User: What chemical problem does a binder face on the DUF3791 domain-containing protein from Prevotellaceae?

Advisor: The site is mostly helical and mixes hydrophobic side chains with acidic and basic ones, so a binder must cover greasy surface without stranding charges. All structures and binding effects here are computational predictions, not measurements.

User: The target sequence is: MDKIRYINMCITQFGKAFGMPSDMSFNYLKEHKALDFIDECYAAEHLLSLDDAIHDMLIISRRNGGTI

The starting nanobody, numbered sequentially, is: QVQLQESGGGLVQAGGSLRLSCAASERTSDIPAMGWFRQGPGKEREFAAAIRLYGGTTYYADSVKGRFTISRDNDKNTVYLQMNSLKPDDTAVYYCAAIGNPRRYGYSSASLYDYWGQGTQVTVSS

Structure prediction before any mutation:
């Protein structure tokens, strides 16, 4: 799976996990540096299960001002 | 700053079972992964098991596969190591450890764990 498709899947699945439409999920993850994280760490993150990758994005978001 | 407290160690006969517990001071949903390492007499510390705390993916050393089971209870911020079919060679101090940085991978490598408990002794007699 290419990187762009992987990141879009992460955005969508994060939104499903936390009850937000994909556009809200994108904005949340971007604002709280989780998109930067998944872009920078793609090589390792895409080898994890999707739930594990979503977990890492949640942790990064919380450390960067995220409230969920 | 994650503080980890192990419990459940003790003396058991070969073939027996023990369950170790590790309580974390932070929510386990804020911790990428936790694991167990052990150090036998005169030996280097070695990996036993690890778990990703949200998704639940588990990792085991070959020496414990099929005998040990790592699990988590996120409501209690606790990780468990169920140890079955214990052998004298399993005698060790068992350490709970946690990874604090989501950018660290290689869950069997002790150098990647940021937080460590004080250890609990497990002694398996013949």
């Amino acid at each position: 799976m290419d990187k762009i498709r992987y990141i879009n899947m992460c955005i969508t699945q994060f939104g499903k996990a936390f009850g937000m439409p994909s556009d809200m999920s994108f904005n949340y993850l971007k604002e709280h540096k989780a998109l930067d994280f998944i872009d920078e760490c793609y090589a390792a993150e895409h080898l994890l299960s999707l739930d594990d990758a979503i977990h890492d994005m949640l942790i990064i978001s919380r450390r960067n001002g995220g409230t969920i | 700053q994650v503080q980890l407290q192990e419990s459940g160690g003790g003396l058991v006969q070969a073939g027996g079972s023990l369950r170790l517990s590790c309580a974390a001071s932070e929510r386990t949903s804020d911790i990428p992964a936790m694991g167990w390492f052990r150090q036998g007499p005169g030996k280097e510390r070695e990996f036993a098991a690890a778990i990703r705390l949200y998704g639940g993916t588990t990792y085991y050393a070959d020496s414990v596969k099929g005998r040990f089971t790592i699990s988590r209870d996120n409501d209690k911020n606790t990780v468990y190591l169920q140890m079955n079919s214990l052998k004298p060679d399993d005698t060790a101090v068992y350490y709970c450890a946690a990874i604090g940085n989501p950018r660290r991978y290689g869950y069997s490598s002790a150098s990647l764990y940021d937080y460590w408990g004080q250890g609990t002794q497990v002694t398996v007699s013949s």

What does Ser29→Gly + Pro102→Val do to this binder?

Advisor: It is predicted to be strongly deleterious, leaving no reliable pose. In CDR3, Pro102 rested on target Phe37, Asp56, Ile59 and Ile60, while CDR1's Ser29 made a backbone hydrogen bond to target His55. Either substitution could be responsible.

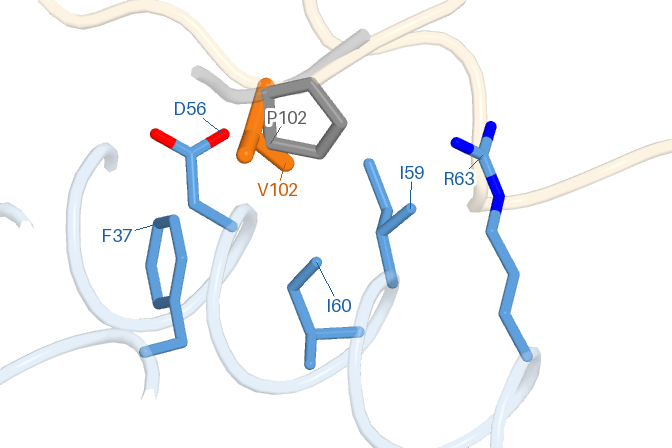
Pro102→Val laid onto the earlier pose near target Phe37, Asp56, Ile59 and Ile60, with the old side chain gray, the new orange and target residues blue. These views use one predicted model apiece and draw its polar contacts as dashes; the text goes by what most predictions agree on, which may be fewer bonds.

User: And Asn101→Glu + Gly106→Asp, both in CDR3?

Advisor: Computed binding goes up, making this the running best. Asn101 only grazed target Arg63, whereas glutamate forms a salt bridge with it. Position 106 has no steady contact either way. Charge pairing may help, but neither substitution is tested alone.

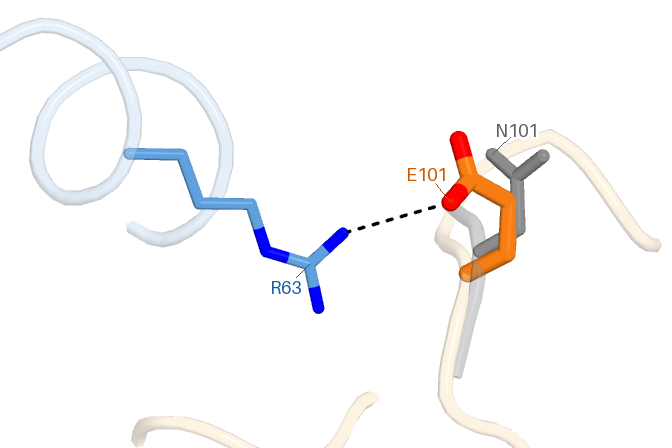
Asn101→Glu beside target Arg63.

User: What about Arg27→Ser + Arg52→Gln + Gly100→Asp + Arg103→Asn?

Advisor: This variant scores far below the running best and cannot be placed confidently. It relieves a like-charge approach to target Arg62, but removes CDR2's Arg52, which salt-bridged target Asp56, and Arg103, which lay against target Phe37 and Cys41. Those losses may outweigh the relief.

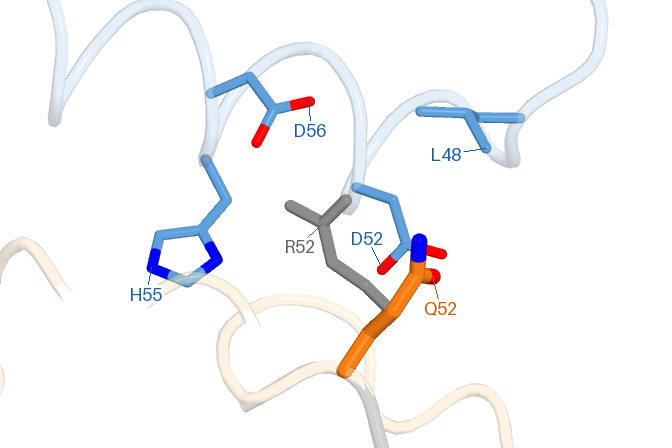
Arg52→Gln laid onto the earlier pose near target Asp52, His55 and Asp56.

User: Tyr54→Arg, in CDR2?

Advisor: It is predicted to be neutral and is not kept. Arginine preserves tyrosine's packing on target Asp51 and His55 but misses Phe18. Its long side chain apparently replaces much of the ring.

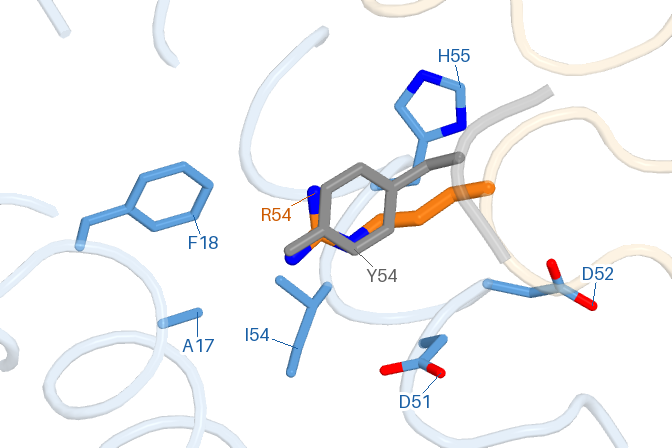
Tyr54→Arg near target Phe18, Asp51 and His55.

User: Pro32→Leu + Pro102→Lys?

Advisor: Computed binding drops sharply, with no dependable pose. Both prolines touched target Ile59. Replacing them could loosen the loops, and lysine brings charge to a largely hydrophobic patch.

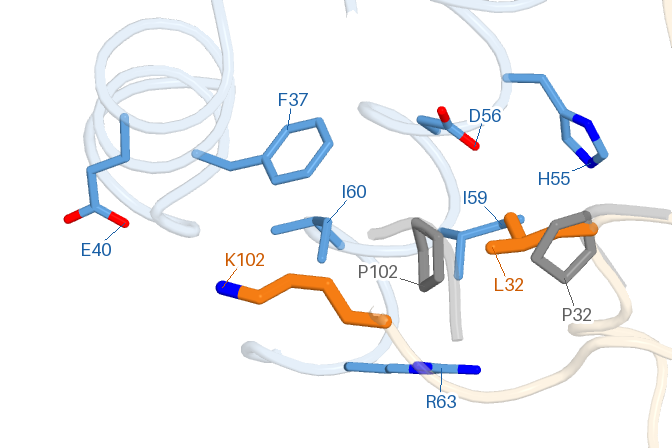
Pro32→Leu + Pro102→Lys laid onto the earlier pose around target Phe37, Ile59 and Ile60.

User: Pro102→Leu alone?

Advisor: That is a poorer predicted binder. Leucine covers the same target residues, but neighboring Glu101 loses its bridge to target Arg63. Proline probably contributes loop shape as well as hydrophobic surface.

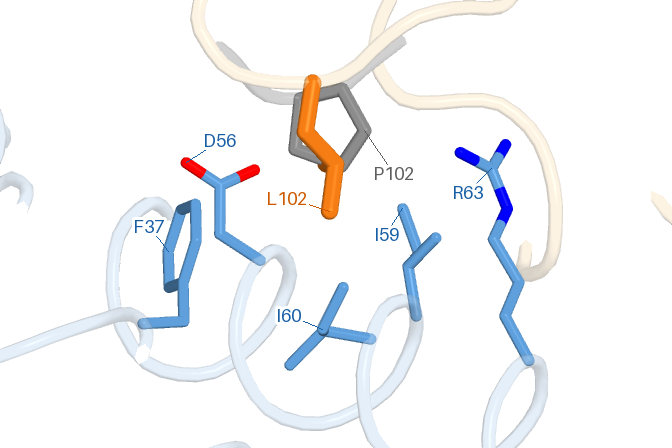
Pro102→Leu near target Phe37, Asp56, Ile59 and Ile60.

User: Leu53→Asn, in CDR2?

Advisor: It is predicted to be harmful. Leucine only brushed target His55, and asparagine has no steady contact. Binder Tyr54 also leaves target Phe18, and binder Ser29 loses a hydrogen bond to target Arg62, so leucine may support the surrounding loops.

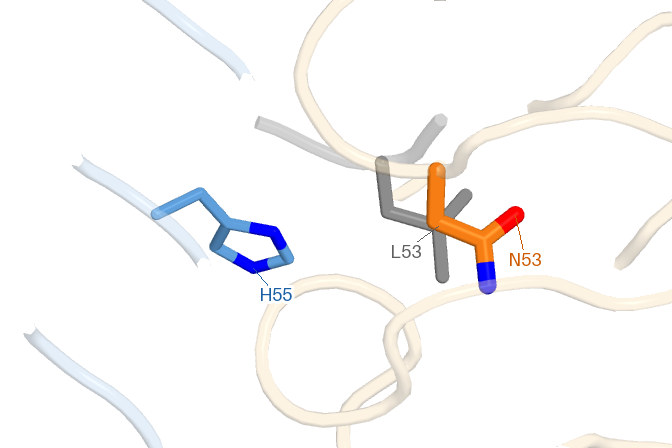
Leu53→Asn beside target His55.

User: Gly56→Asp + Tyr105→Phe?

Advisor: The pair scores below the running best. CDR3's Tyr105 packed on target Ala44, Glu45 and Leu48 and hydrogen-bonded to Glu45. Phenylalanine, lacking the hydroxyl, retains only Ala44 and Leu48. Aspartate also puts negative charge where glycine skimmed target Asp52, so either could contribute.

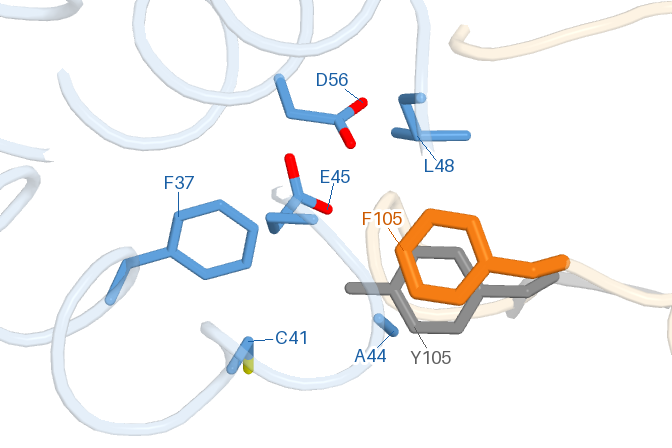
Tyr105→Phe near target Ala44, Glu45 and Leu48.

User: How does Pro32→Ser fare?

Advisor: It is predicted to be harmless, though no gain, so proline stays. Packing on target Ile59 fades to light contact with Asp56 and Ile59, while CDR2 contacts reshuffle. This proline's packing seems dispensable.

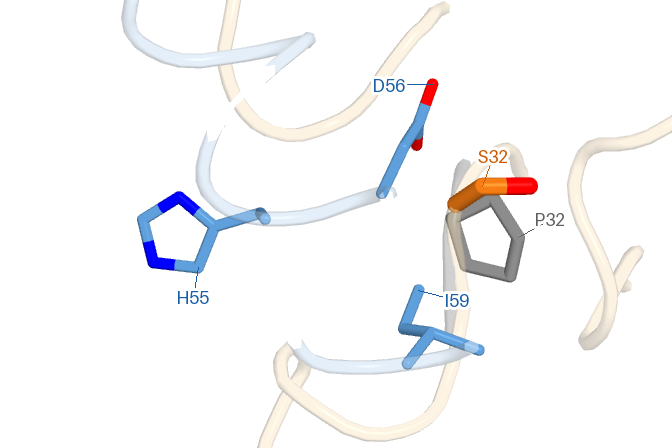
Pro32→Ser near target Asp56 and Ile59.

User: Leu53→Gln?

Advisor: Computed binding falls steeply, and the pose becomes uncertain. Leucine's faint contact with target His55 cannot explain that. Both amides fare worse here, suggesting a structural need for a hydrophobic side chain.

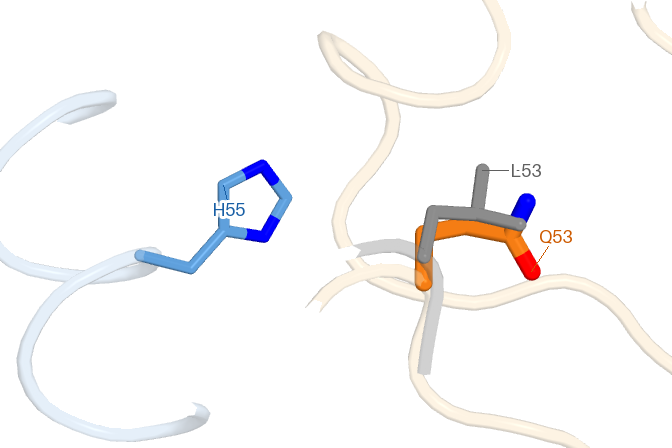
Leu53→Gln beside target His55.

User: Ser29→Tyr + Ile31→Trp + Gly100→Leu + Leu112→Glu?

Advisor: Together they are predicted to be beneficial and become the running best. Binder positions 29 and 100 keep their backbone hydrogen bonds to target His55 and Arg63, though serine's bond to Arg62 goes. Position 31 still grazes the target, and 112 stays clear. Binder Arg52 regains a salt bridge to target Asp52, but the contacts single out no substitution.

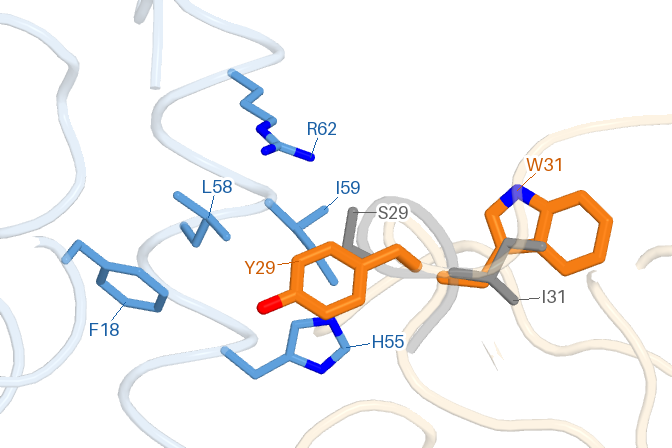
Ser29→Tyr + Ile31→Trp near target His55, Ile59 and Arg62.

User: Asp30→Tyr + Pro32→Glu + Tyr59→Trp + Arg103→Tyr?

Advisor: This is a much poorer predicted binder, without a credible pose. It removes the salt bridges from Asp30 to target Arg62 and from Arg103 to target Glu40, and puts an acid beside target Ile59. Their effects cannot be separated.

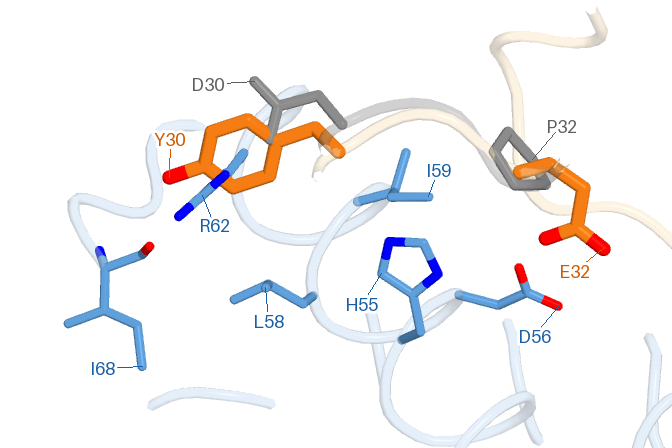
Asp30→Tyr + Pro32→Glu laid onto the earlier pose near target Asp56, Ile59 and Arg62.

User: Pro32→Phe + Tyr107→Phe?

Advisor: The variant scores far lower and has no trustworthy pose. A bulky ring at 32 may crowd target Ile59, although Tyr107, which lightly touched target Leu48, may need its hydroxyl.

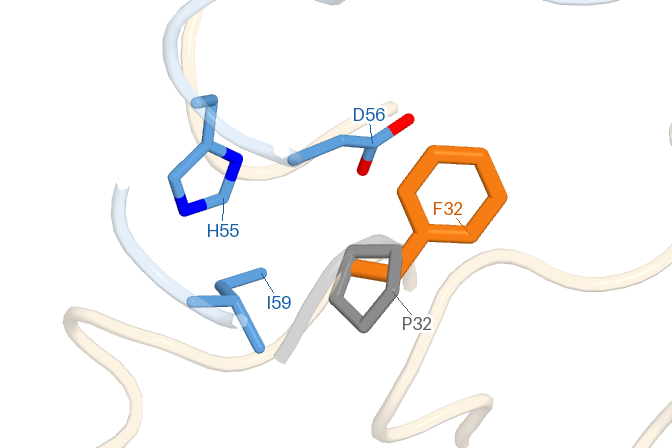
Pro32→Phe laid onto the earlier pose near target His55, Asp56 and Ile59.

User: Asp30→Trp, in CDR1?

Advisor: Computed binding is essentially unchanged, and aspartate stays. Tryptophan trades the salt bridge to target Arg62 for packing on Leu58, Ile59 and Arg62. Hydrophobic contact seems to compensate for the lost charge pair.

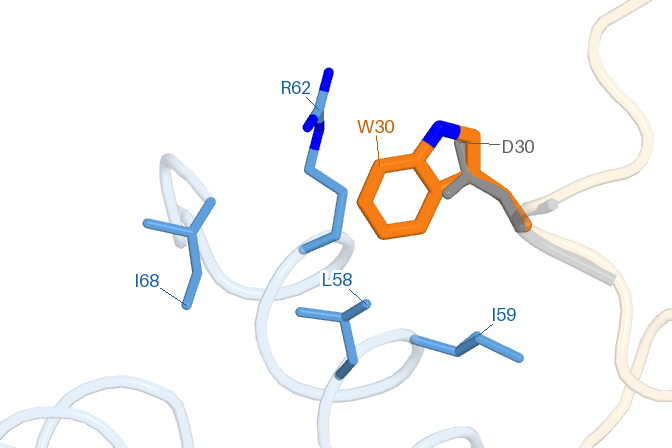
Asp30→Trp near target Leu58, Ile59 and Arg62.

User: Tyr29→Trp + Arg52→Val + Tyr54→Gly + Pro102→Gly?

Advisor: They are predicted to be very harmful, and no pose is convincing. Gone are Arg52's bridges to target Asp52 and Asp56, Tyr54's ring against target Phe18, Asp51, Ile54 and His55, and Pro102's packing. Plausibly too little interface is left.

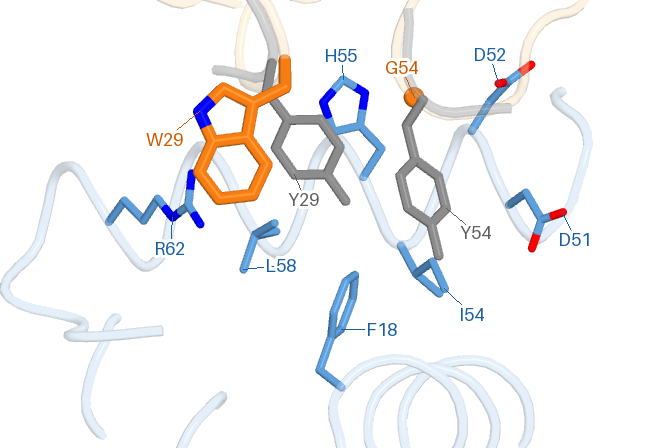
Tyr29→Trp + Tyr54→Gly laid onto the earlier pose near target Phe18, Ile54 and His55.

User: Tyr29→Leu?

Advisor: Leucine is predicted to be helpful and joins the running best. The backbone hydrogen bond to target His55 persists. Target Arg63 gains a backbone hydrogen bond with binder Asp30 and loses its bridge to binder Glu101. Leucine may let CDR1 settle better, though its own contacts show no gain.

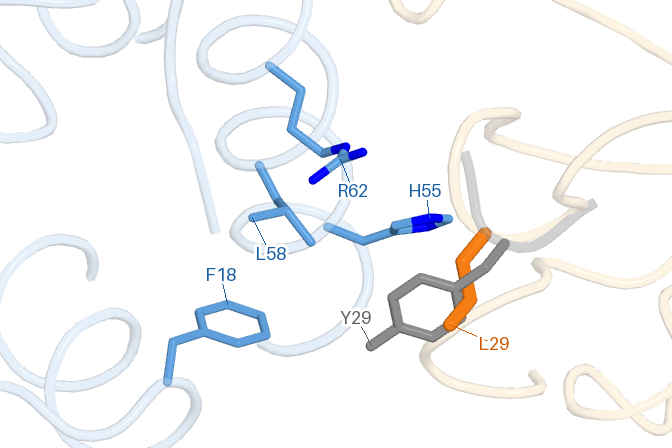
Tyr29→Leu near target His55, Leu58 and Arg62.

User: Leu29→Tyr + Thr57→Arg + Pro102→Gln + Tyr105→Lys?

Advisor: Computed binding goes far down, with no secure pose. Besides undoing the leucine, this removes Thr57's hydrogen bond to target Asp52 and replaces two CDR3 packing residues with flexible polar ones. All may contribute.

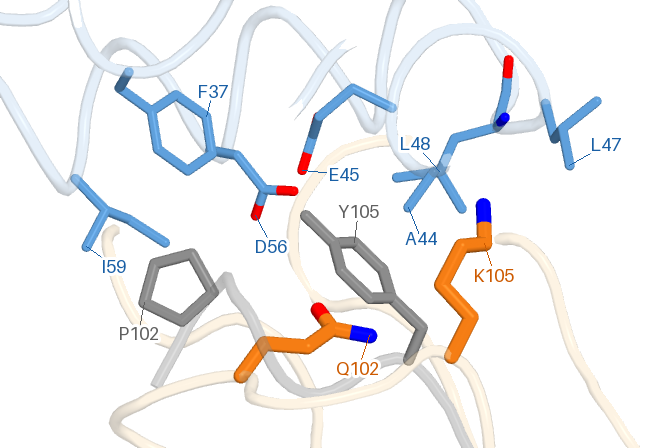
Pro102→Gln + Tyr105→Lys laid onto the earlier pose near target Phe37, Glu45, Leu48 and Ile59.

User: Tyr107→Ala, in CDR3?

Advisor: It is predicted to be severely deleterious. Only a glancing contact with target Leu48 and binder Arg52's hydrogen bond to target His55 disappear, and salt bridges even form elsewhere. The contacts hardly explain the drop; the tyrosine may brace CDR3.

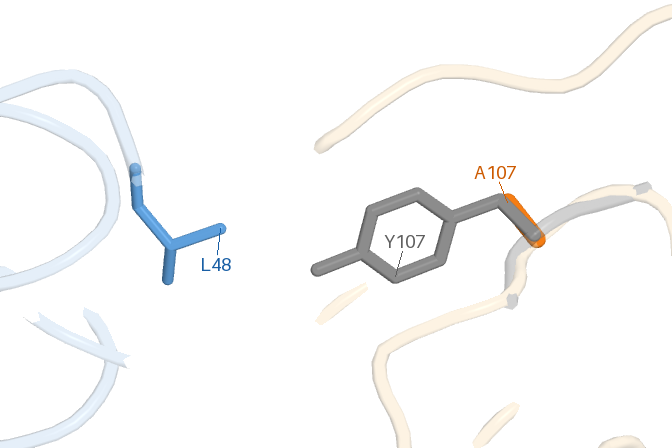
Tyr107→Ala beside target Leu48.

User: Tyr105→Arg?

Advisor: Arginine scores far below tyrosine. It forms salt bridges with target Glu45 and Asp56 but gives up packing on Ala44, Glu45 and Leu48, while binder Pro102 slips off target Ile60. Charge pairing apparently cannot replace the ring's fit.

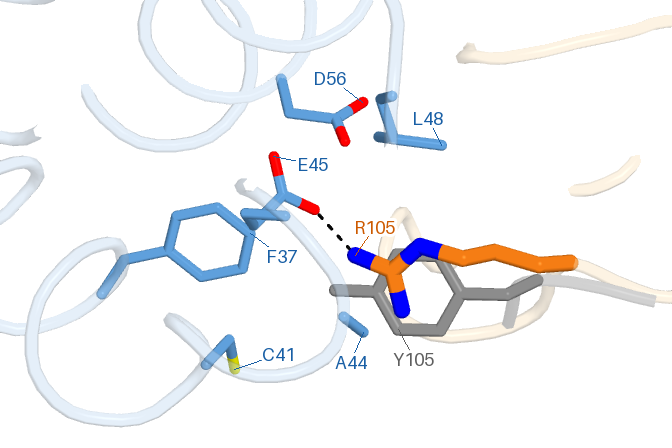
Tyr105→Arg near target Ala44, Glu45, Leu48 and Asp56.

User: Which design is best overall?

Advisor: The one carrying Ser29→Leu + Ile31→Trp + Gly100→Leu + Asn101→Glu + Gly106→Asp + Leu112→Glu. It is a far better predicted binder than the start, with a confidently modelled interface.

Its sequence is: QVQLQESGGGLVQAGGSLRLSCAASERTLDWPAMGWFRQGPGKEREFAAAIRLYGGTTYYADSVKGRFTISRDNDKNTVYLQMNSLKPDDTAVYYCAAILEPRRYDYSSASEYDYWGQGTQVTVSS

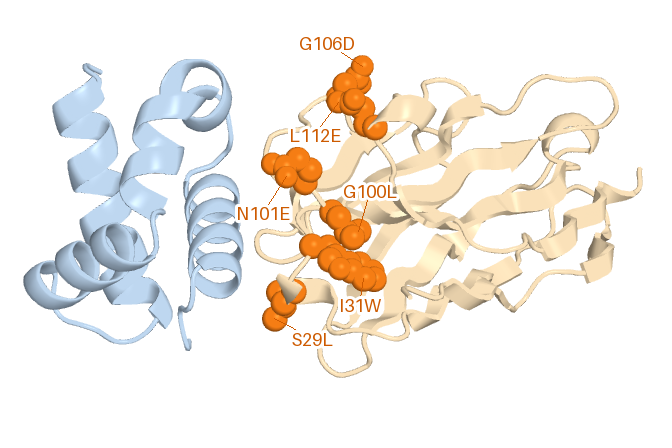
The final complex, with the target pale blue, the binder pale orange and side chains differing from the start as orange spheres.

User: What does this target want from a binder?

Advisor: The predictions favor proline at binder position 102 over target Phe37, Ile59 and Ile60, and tyrosine at 105, covering target Ala44 and Leu48 while bonding to Glu45. Arg52 and Thr57 meet the target's Asp52, Arg52 also reaches Asp56, and Arg103 lies on target Phe37 and Cys41, though none of these is tested alone.

Binder position 29 favors leucine over tyrosine. There is latitude at 30 (aspartate or tryptophan), 32 (proline or serine) and 54 (tyrosine or arginine). The predictions argue against amides at 53, alanine at 107, replacing Pro102, and trading Tyr105's packing for salt bridges. Even residues that scarcely touch the target can matter, probably by holding the loops in shape.